Review of an antibody Fv against a Sphingomonas CcdB family protein

The starting design is an antibody Fv that meets its target, a CcdB family protein from Sphingomonas sp., with loops from both chains. All structures and binding outcomes here are computed, and none has been tested by experiment.

Starting design: VH: QVQLVQSGAEVKKPGSSVKVSCKASGYTFTMYQIHWVRQAPGQGLEWMGWIRPSDGKTQYNEKFKGRVTITADKSTSTAYMELSSLRSEDTAVYYCARSLSGLYYWGQGTTVTVSS VL: DIQMTQSPSSLSASVGDRVTITCKASQNDDIWVAWYQQKPGKAPKSLISSTSTLQSGVPSRFSGSGSGTDFTLTISSLQPEDFATYFCQQDYDHLYTFGQGTKVEIK

Target: MAQFDAVKLRSGEFVVVLQSDLVDYLPTRLVAPLVPIDEAPSKVDRLNPIVTIDGRQYLIAVHLAATVPARQIGPTEMMLRDYDFMIKAALDILISGF

The two are predicted to dock like this:
């Protein structure tokens, strides 16, 4: 499991790991929901990057970021590292306003 | 449609090396790990290792560490598995497979025969 | 290393039977398990990921369950096409060990 991996929680929900690999020894992980666009709220702004995975669109709900215990994180489903600048830009908006 | 197409069958002498290719198509190559799994005749599945194509990071089964090298070429969407110092017990079908939660997509397999 | 021990190693069953295959991890009760079906001369087919998630295109008669070190694949009503060898696999973190396999044969 690495930063920007899409993982399934034990609850069955999909999330993207925002936590840096440098602090992967912590017992918690900062994550944001990964939701198919057709099941997401209609709000698309700079806080909600849209990524394409195998021809289907997903929204990353950065504004709903939360911390989960590391042991609740299941196997990596896919790696979204190529979207790192897009996801970081959304985090910058949430944390810094720009 | 996701496809993993492997190189053809090989016959090798003990002590030599083999390099099997696995060409991926139908998906974004850097989004998924490629795993290598082998199966000796009449035996079970044996995980050999994986590669993360985005940065080349690998993890190997300790049984094969020192003899196996897994690589990936992002420009051709191709993964490679090289096994050195071959022995007769390395005779097996070698598979590549994709997915991080369950290996859902499999190559057709590459038969490697090691005989003197 | 975590060892995955399947039981039984083989079984004989009739069409329509309920079949249960177990897989036991040697340690680490926070693992996730995948299940595969393999027919002779074919690559393995993924049935279950993440312990209980049915893979796309897999019939609903297959189900997975378990927690801790004990995991189960169940076939609720065996069909002629289900005679095959079944493997469990630990697929969490960096360990991907397969069980030894369970051969399901026609009675």
């Amino acid at each position: 499991m690495a930063q920007f991996d899409a993982v399934k929680l034990r609850s069955g929900e999909f999330v993207v790991v925002l936590q840096s690999d440098l602090v992967d020894y912590l017992p918690t992980r900062l994550v944001a929901p990964l939701v198919p666009i057709d099941e997401a709220p209609s709000k698309v702004d700079r806080l909600n990057p849209i990524v394409t995975i195998d021809g289907r669109q997903y929204l990353i709900a950065v504004h709903l970021a939360a911390t989960v215990p590391a042991r609740q994180i299941g196997p990596t489903e896919m790696m979204l590292r190529d979207y790192d600048f897009m996801i970081k830009a959304a985090l910058d908006i949430l944390i810094s306003g720009f | 449609q996701v496809q993993l197409v492997q190189s053809g069958a090989e016959v090798k002498k003990p002590g030599s090396s083999v390099k099997v290719s696995c060409k991926a198509s139908g998906y974004t190559f850097t989004m998924y790990q490629i795993h290598w799994v082998r199966q000796a005749p009449g035996q079970g599945l044996e995980w050999m290792g994986w590669i993360r194509p985005s940065d080349g990071k690998t993890q190997y089964n300790e049984k094969f560490k020192g003899r196996v090298t897994i690589t990936a070429d992002k420009s051709t969407s191709t993964a490679y598995m090289e096994l050195s110092s071959l022995r007769s017990e390395d005779t097996a079908v070698y598979y590549c497979a994709r997915s991080l939660s369950g290996l859902y997509y499999w190559g057709q397999g590459t038969t490697v025969t090691v005989s003197s | 290393d975590i060892q995955m021990t399947q039981s039984p190693s083989s079984l004989s069953a009739s069409v329509g039977d309920r079949v249960t295959i177990t897989c036991k991890a040697s340690q680490n009760d926070d693992i996730w398990v995948a299940w595969y079906q393999q027919k002779p001369g074919k690559a393995p087919k993924s049935l279950i990921s993440s312990t209980s998630t049915l893979q796309s295109g897999v019939p609903s008669r297959f189900s997975g369950s378990g927690s801790g070190t004990d995991f189960t694949l169940t076939i609720s009503s065996l069909q002629p096409e289900d005679f095959a060898t079944y493997f469990c696999q630990q697929d969490y973190d960096h360990l991907y060990t397969f069980g030894q396999g369970t051969k399901v044969e026609i009675k």

Binder residues carry H: for the heavy chain or L: for the light chain, and target residues have no prefix. Numbering is sequential along each chain.

In the first heavy loop, H:M31 forms a backbone-to-backbone hydrogen bond with M79 and rests against Y83. H:T30 hydrogen-bonds to D82, while H:Y32 hydrogen-bonds to D54 and lies against M78. H:Q33 and H:R52 both contact M79. In the third heavy loop, H:L100 sits against T76 and E77, and H:S101 hydrogen-bonds to E77. On the light side, L:W32 covers R10, G74 and P75, L:D30 makes a backbone hydrogen bond to R10, and L:T53 hydrogen-bonds to K8.

The first design combines H:Y27Q, H:S54L and L:D91L, at residues that only graze D54, R81 and P75, respectively. It is predicted to bind less strongly than the start, which remains the current lead. No reliable bound arrangement emerges, so contacts cannot explain the loss.

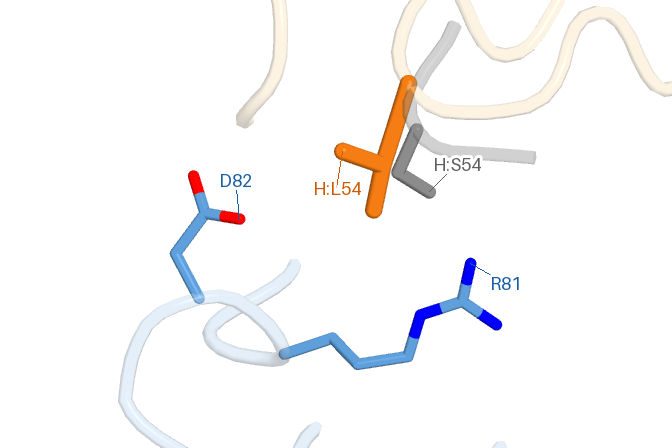
H:S54L is shown with target R81 and D82, with the old side chain gray, the new one orange and target residues blue. The close-ups each come from a single predicted structure, whose polar contacts are dashed; the description keeps to bonds found in a majority of the models.

The next design carries H:T30L, H:S101R and L:Y92K. The old heavy residues hydrogen-bond to D82 and E77, and the tyrosine brushes I73. The predicted effect on binding is neutral. H:R101 forms salt bridges with D54 and E77, and L:K92 bonds to the I73 backbone and meets G74 and P75, but the D82 bond disappears. The gains may be offset by that loss and by the cost of taking charges out of water.

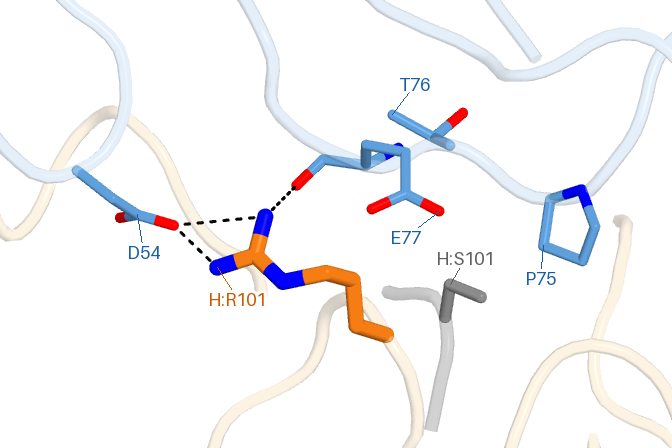
H:S101R is shown with target D54, P75, T76 and E77.

H:R52L, H:L100R and L:D30Y alter the residues contacting M79, the T76 and E77 pair, and R10, respectively. Together they are a large predicted loss for binding. The binder cannot be placed with confidence, and no single mutation can be blamed.

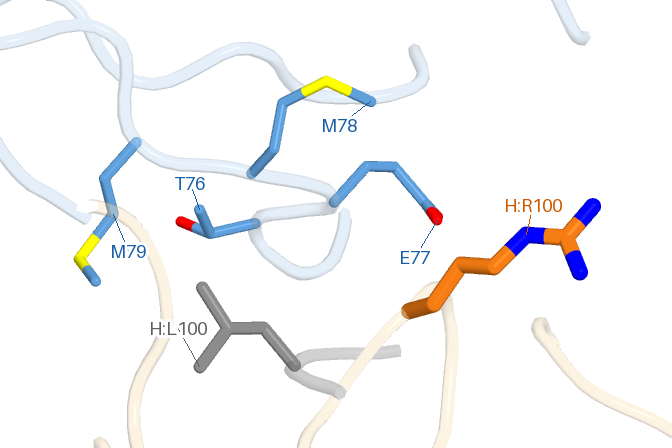
H:L100R, laid onto the earlier design's pose, is shown with target T76 through M79.

H:Y27I and L:Y92L replace tyrosines that skim D54 and I73, while H:S101N changes a hydrogen-bond partner of E77. This set sharply lowers predicted affinity. Asparagine may fit less well than the small serine beside E77, but there is no dependable pose to support that idea.

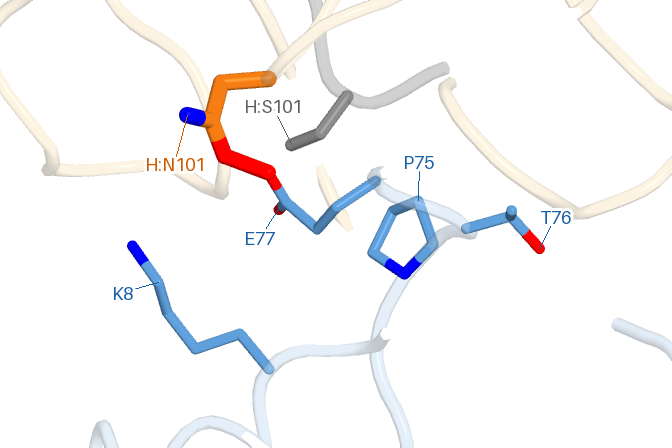
H:S101N is shown with target K8, P75, T76 and E77.

H:M31L and H:Y32V change the pair touching M79, Y83, D54 and M78, and H:L100Q changes the leucine against T76 and E77. If the binder takes on all three, its engagement is expected to be severely impaired. Its placement is uncertain, though valine clearly lacks the tyrosine's hydroxyl and ring, which may contribute.

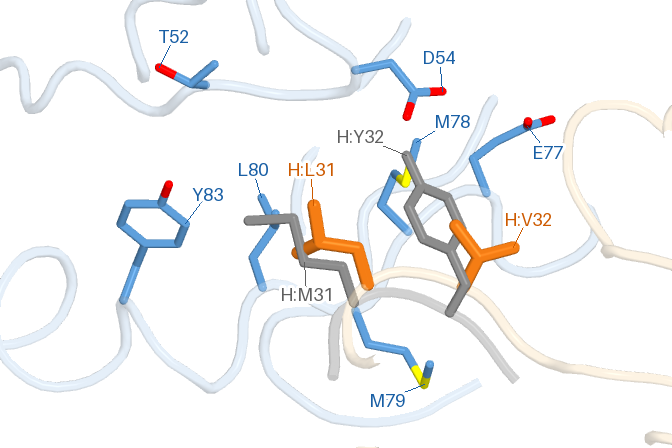
H:M31L and H:Y32V are shown with target residues including D54, M78, M79 and Y83.

H:S54D alone replaces a serine in faint contact with R81. The predicted binding verdict is strongly favorable, and this design becomes the current lead. H:D54 settles against M79, and nearby H:R52 gains a salt bridge with D5. The aspartate makes no salt bridge to the target itself, so it may act by positioning H:R52 and adding negative charge near R81.

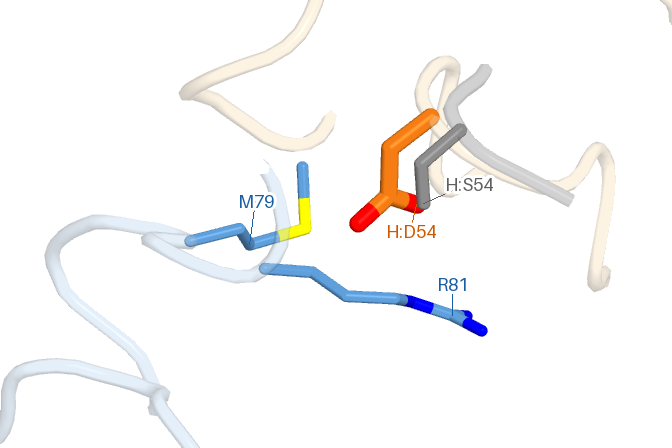
H:S54D is shown with target M79 and R81.

With H:S54D carried forward, the next design adds H:T30F, L:I31L and L:W32I. In the current lead, H:T30 grazes M79 and D82, and L:I31 grazes R10. L:W32 spans L9, R10 and I73 through P75, and hydrogen-bonds to the I73 backbone. The variant is predicted to bind far less strongly. H:F30 contacts D82, but L:L31 has no stable partner, L:I32 retains only R10, and heavy-chain contacts rearrange. Losing the broad indole ring is a plausible cause, though it is not isolated.

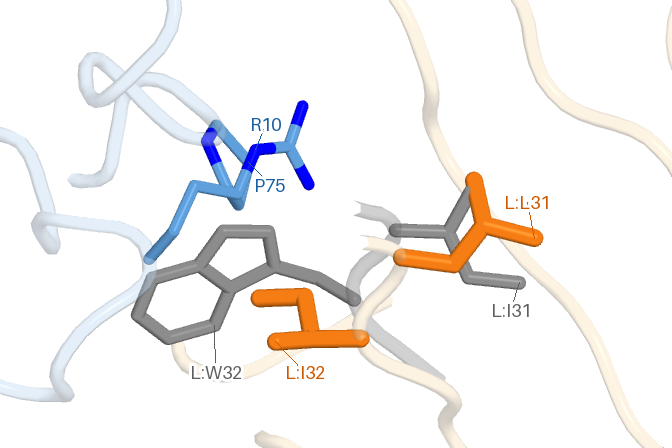
L:W32I and L:I31L are shown with target R10 and P75, with the old binder laid onto the new pose.

H:T28Q and H:L100I alter light contacts with D54 and E77, while H:R52L removes the arginine that pairs with D5 and leans on M79. The computed effect on binding is a large reduction. No trustworthy pose results, but leucine cannot form the D5 salt bridge, making it a reasonable suspect.

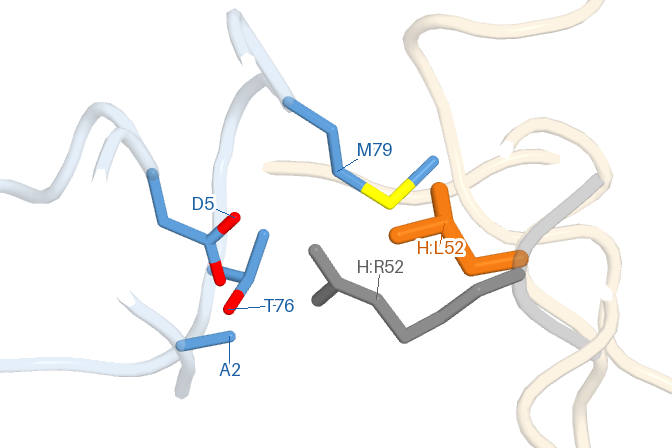
H:R52L, laid onto the earlier design's pose, is shown with target A2, D5, T76 and M79.

H:R52H, H:D55G and L:W32Y replace that same arginine, an aspartate salt-bridged to R81, and the tryptophan spanning L9, R10 and I73 through P75. The combination is a heavy predicted loss for binding. The bound geometry is unresolved, though giving up both charged side chains while shrinking the aromatic ring probably removes too much support.

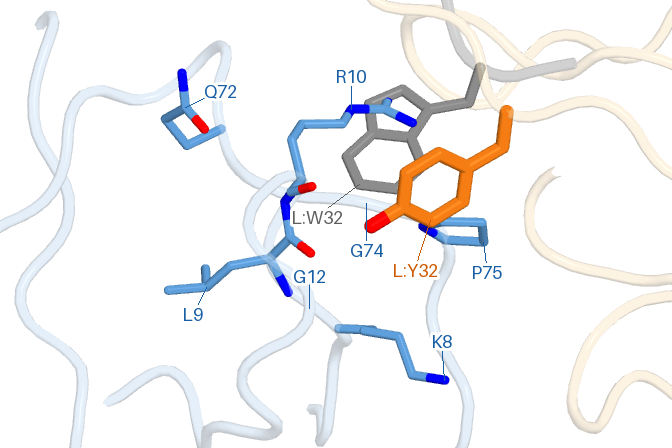
L:W32Y is shown with target residues including L9, R10, G74 and P75.

H:D55A also removes the salt-bridge partner of R81. It comes with L:D30H, at a residue touching R10 and R71, and L:S49R, at a framework serine with no lasting contact. This set leaves predicted affinity about unchanged. L:H30 keeps only R71, and L:R49 forms a salt bridge with E77 while sitting near the like charge of K8. The new bridge may compensate for the old one and for other lost contacts at M79 and E77.

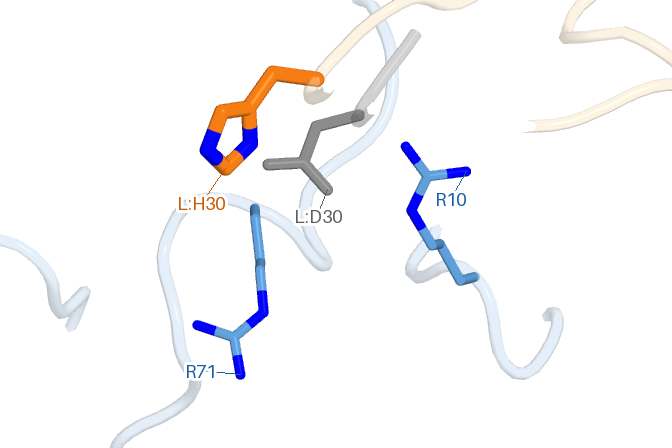
L:D30H is shown with target R10 and R71.

H:S99L and H:L100I change residues at the edge of contact with E77, the serine also skimming T76, and L:S50I changes one that brushes K8. With these mutations, engagement is expected to be impaired. L:I50 now lies against K8, while the heavy-chain pair stays marginal. The contacts do not account for the decline.

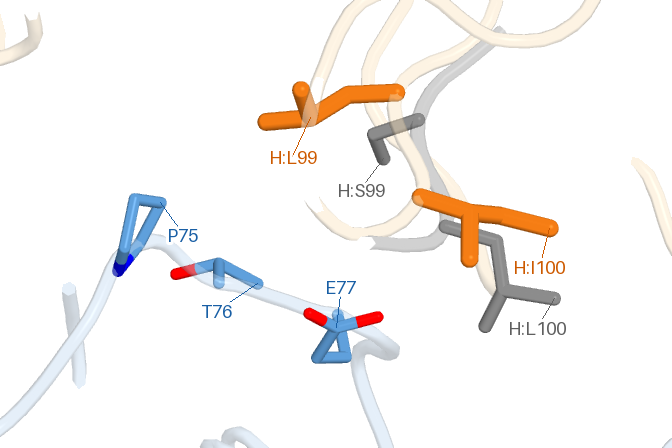
H:S99L and H:L100I are shown with target P75, T76 and E77.

L:Y92E replaces a tyrosine that has no consistent target contact in the current lead. The computed binding verdict is neutral. Glutamate finds no partner either, which probably explains why the new charge is tolerated.

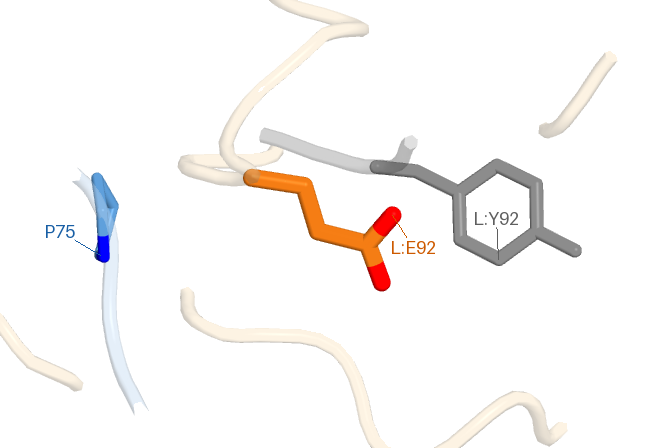
L:Y92E is shown with target P75.

L:T51N changes another residue without a stable contact. The variant is predicted to bind about as strongly as the current lead and is not kept. L:N51 just reaches R10, and L:I31 gains a backbone hydrogen bond to it, apparently too little to matter.

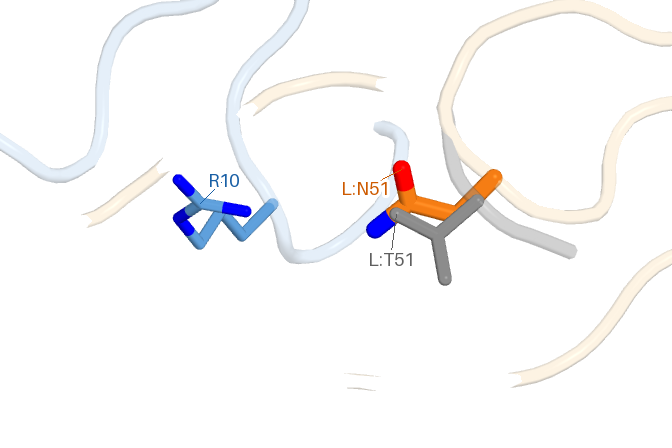
L:T51N is shown with target R10.

L:T51N returns alongside H:L100R and L:S50Y, whose old residues lightly touch E77 and K8, respectively. The predicted effect on binding is an improvement, and all three join H:S54D in the current lead. L:Y50 lies against K8, P75 and E77 and hydrogen-bonds to E77. H:R100 only skims Y58 and E77, as L:N51 does R10. The tyrosine is the likeliest contributor, since it offers a flat ring and a hydroxyl that the earlier isoleucine lacks, but it is not tested alone.

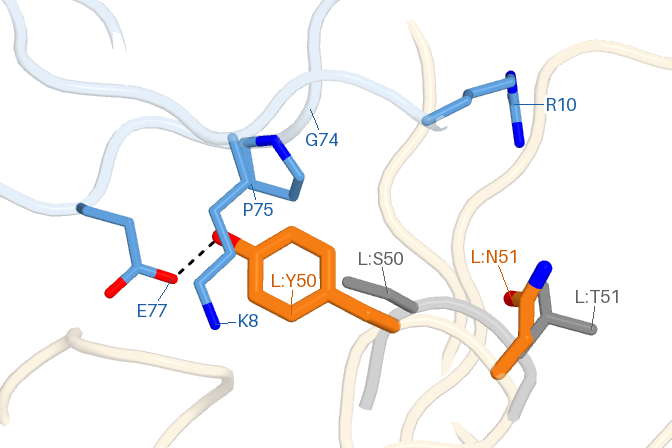
L:S50Y and L:T51N are shown with target K8, R10, G74, P75 and E77.

On this new background, H:P53Y replaces a proline that grazes M79. It is a predicted loss for binding. The tyrosine gains no better contact, and H:D54 now sits close to the like charge of D5. Proline may hold the loop in a shape that keeps those acids apart.

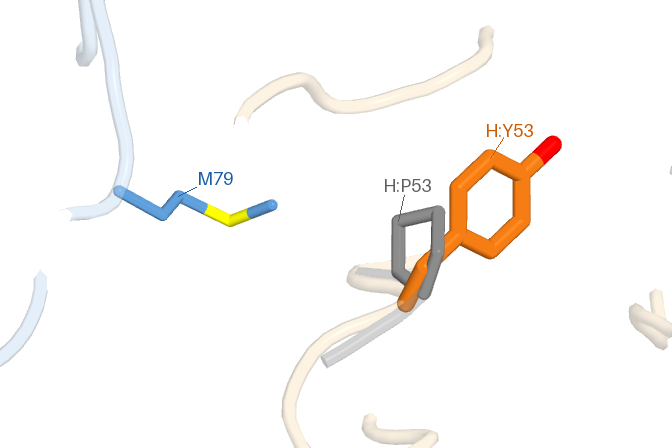
H:P53Y is shown with target M79.

L:D93E lengthens an acidic side chain that has no regular target partner. It keeps predicted affinity essentially unchanged. The glutamate also makes no lasting contact, so the extra reach presumably has nothing to act on.

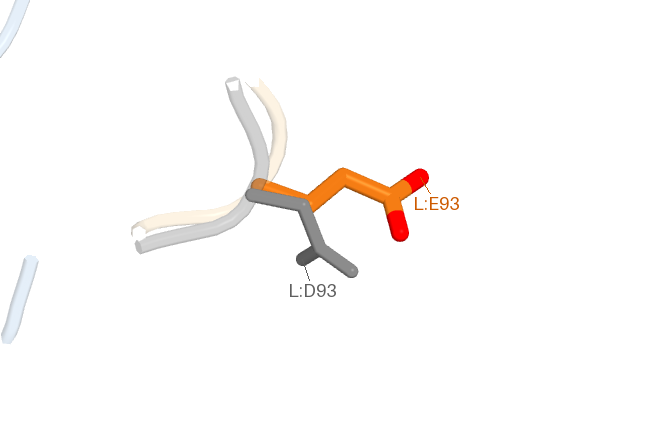
L:D93E is shown with no target residue close enough to be drawn.

H:Y32H, H:R52H and L:N51G change the tyrosine at D54 and M78, the arginine at D5 and M79, and the asparagine brushing R10. If the binder takes these on, its engagement is expected to be greatly impaired. The histidines keep M78 and M79, and H:H32 bonds to the E77 backbone. However, the hydrogen bond to D54 and the salt bridge to D5 are gone, and H:D54 leaves R81. Histidine, shorter and usually uncharged, seems a poor substitute at one or both sites, even though H:R98 gains a salt bridge with D54.

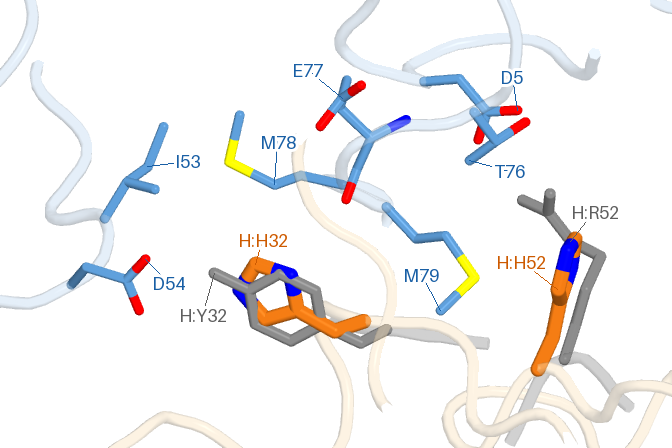
H:Y32H and H:R52H are shown with target residues including D5, D54, E77, M78 and M79.

The best design overall carries H:S54D, H:L100R, L:S50Y and L:T51N. Its interface is modelled with confidence, and it is predicted to bind far better than the start.

Final design: VH: QVQLVQSGAEVKKPGSSVKVSCKASGYTFTMYQIHWVRQAPGQGLEWMGWIRPDDGKTQYNEKFKGRVTITADKSTSTAYMELSSLRSEDTAVYYCARSRSGLYYWGQGTTVTVSS VL: DIQMTQSPSSLSASVGDRVTITCKASQNDDIWVAWYQQKPGKAPKSLISYNSTLQSGVPSRFSGSGSGTDFTLTISSLQPEDFATYFCQQDYDHLYTFGQGTKVEIK

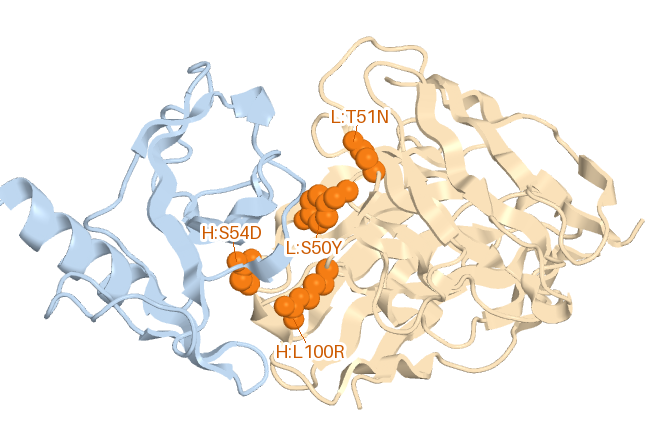
The whole final complex is shown with the target pale blue, the binder pale orange and side chains that differ from the start as orange spheres.

The predictions favor a binder that holds the target's E77 to M79 strand and pairs with the charges around it. H:M31 supplies the backbone bond to M79, H:Y32 a ring for M78 and a hydrogen bond for D54, and H:S101 a polar partner for E77. The second heavy loop does best with the long, positive H:R52 reaching D5, the rigid H:P53, and the acidic H:D54 and H:D55 near R81. H:S54D is the only gain traced to a single mutation, whereas H:D55 is dispensable in one combination. On the light chain, the predictions favor large aromatics that can donate hydrogen bonds, with L:W32 across R10 and I73 through P75, and L:Y50 among K8, P75 and E77.

They argue against replacing H:Y32, H:R52 or L:W32, since every design that does so fares far worse, although always with other mutations present. They also disfavor tyrosine in place of H:P53, and show no benefit from glutamate at the outlying L:Y92 or L:D93. New salt bridges do not ensure better predicted binding when established contacts are lost along the way.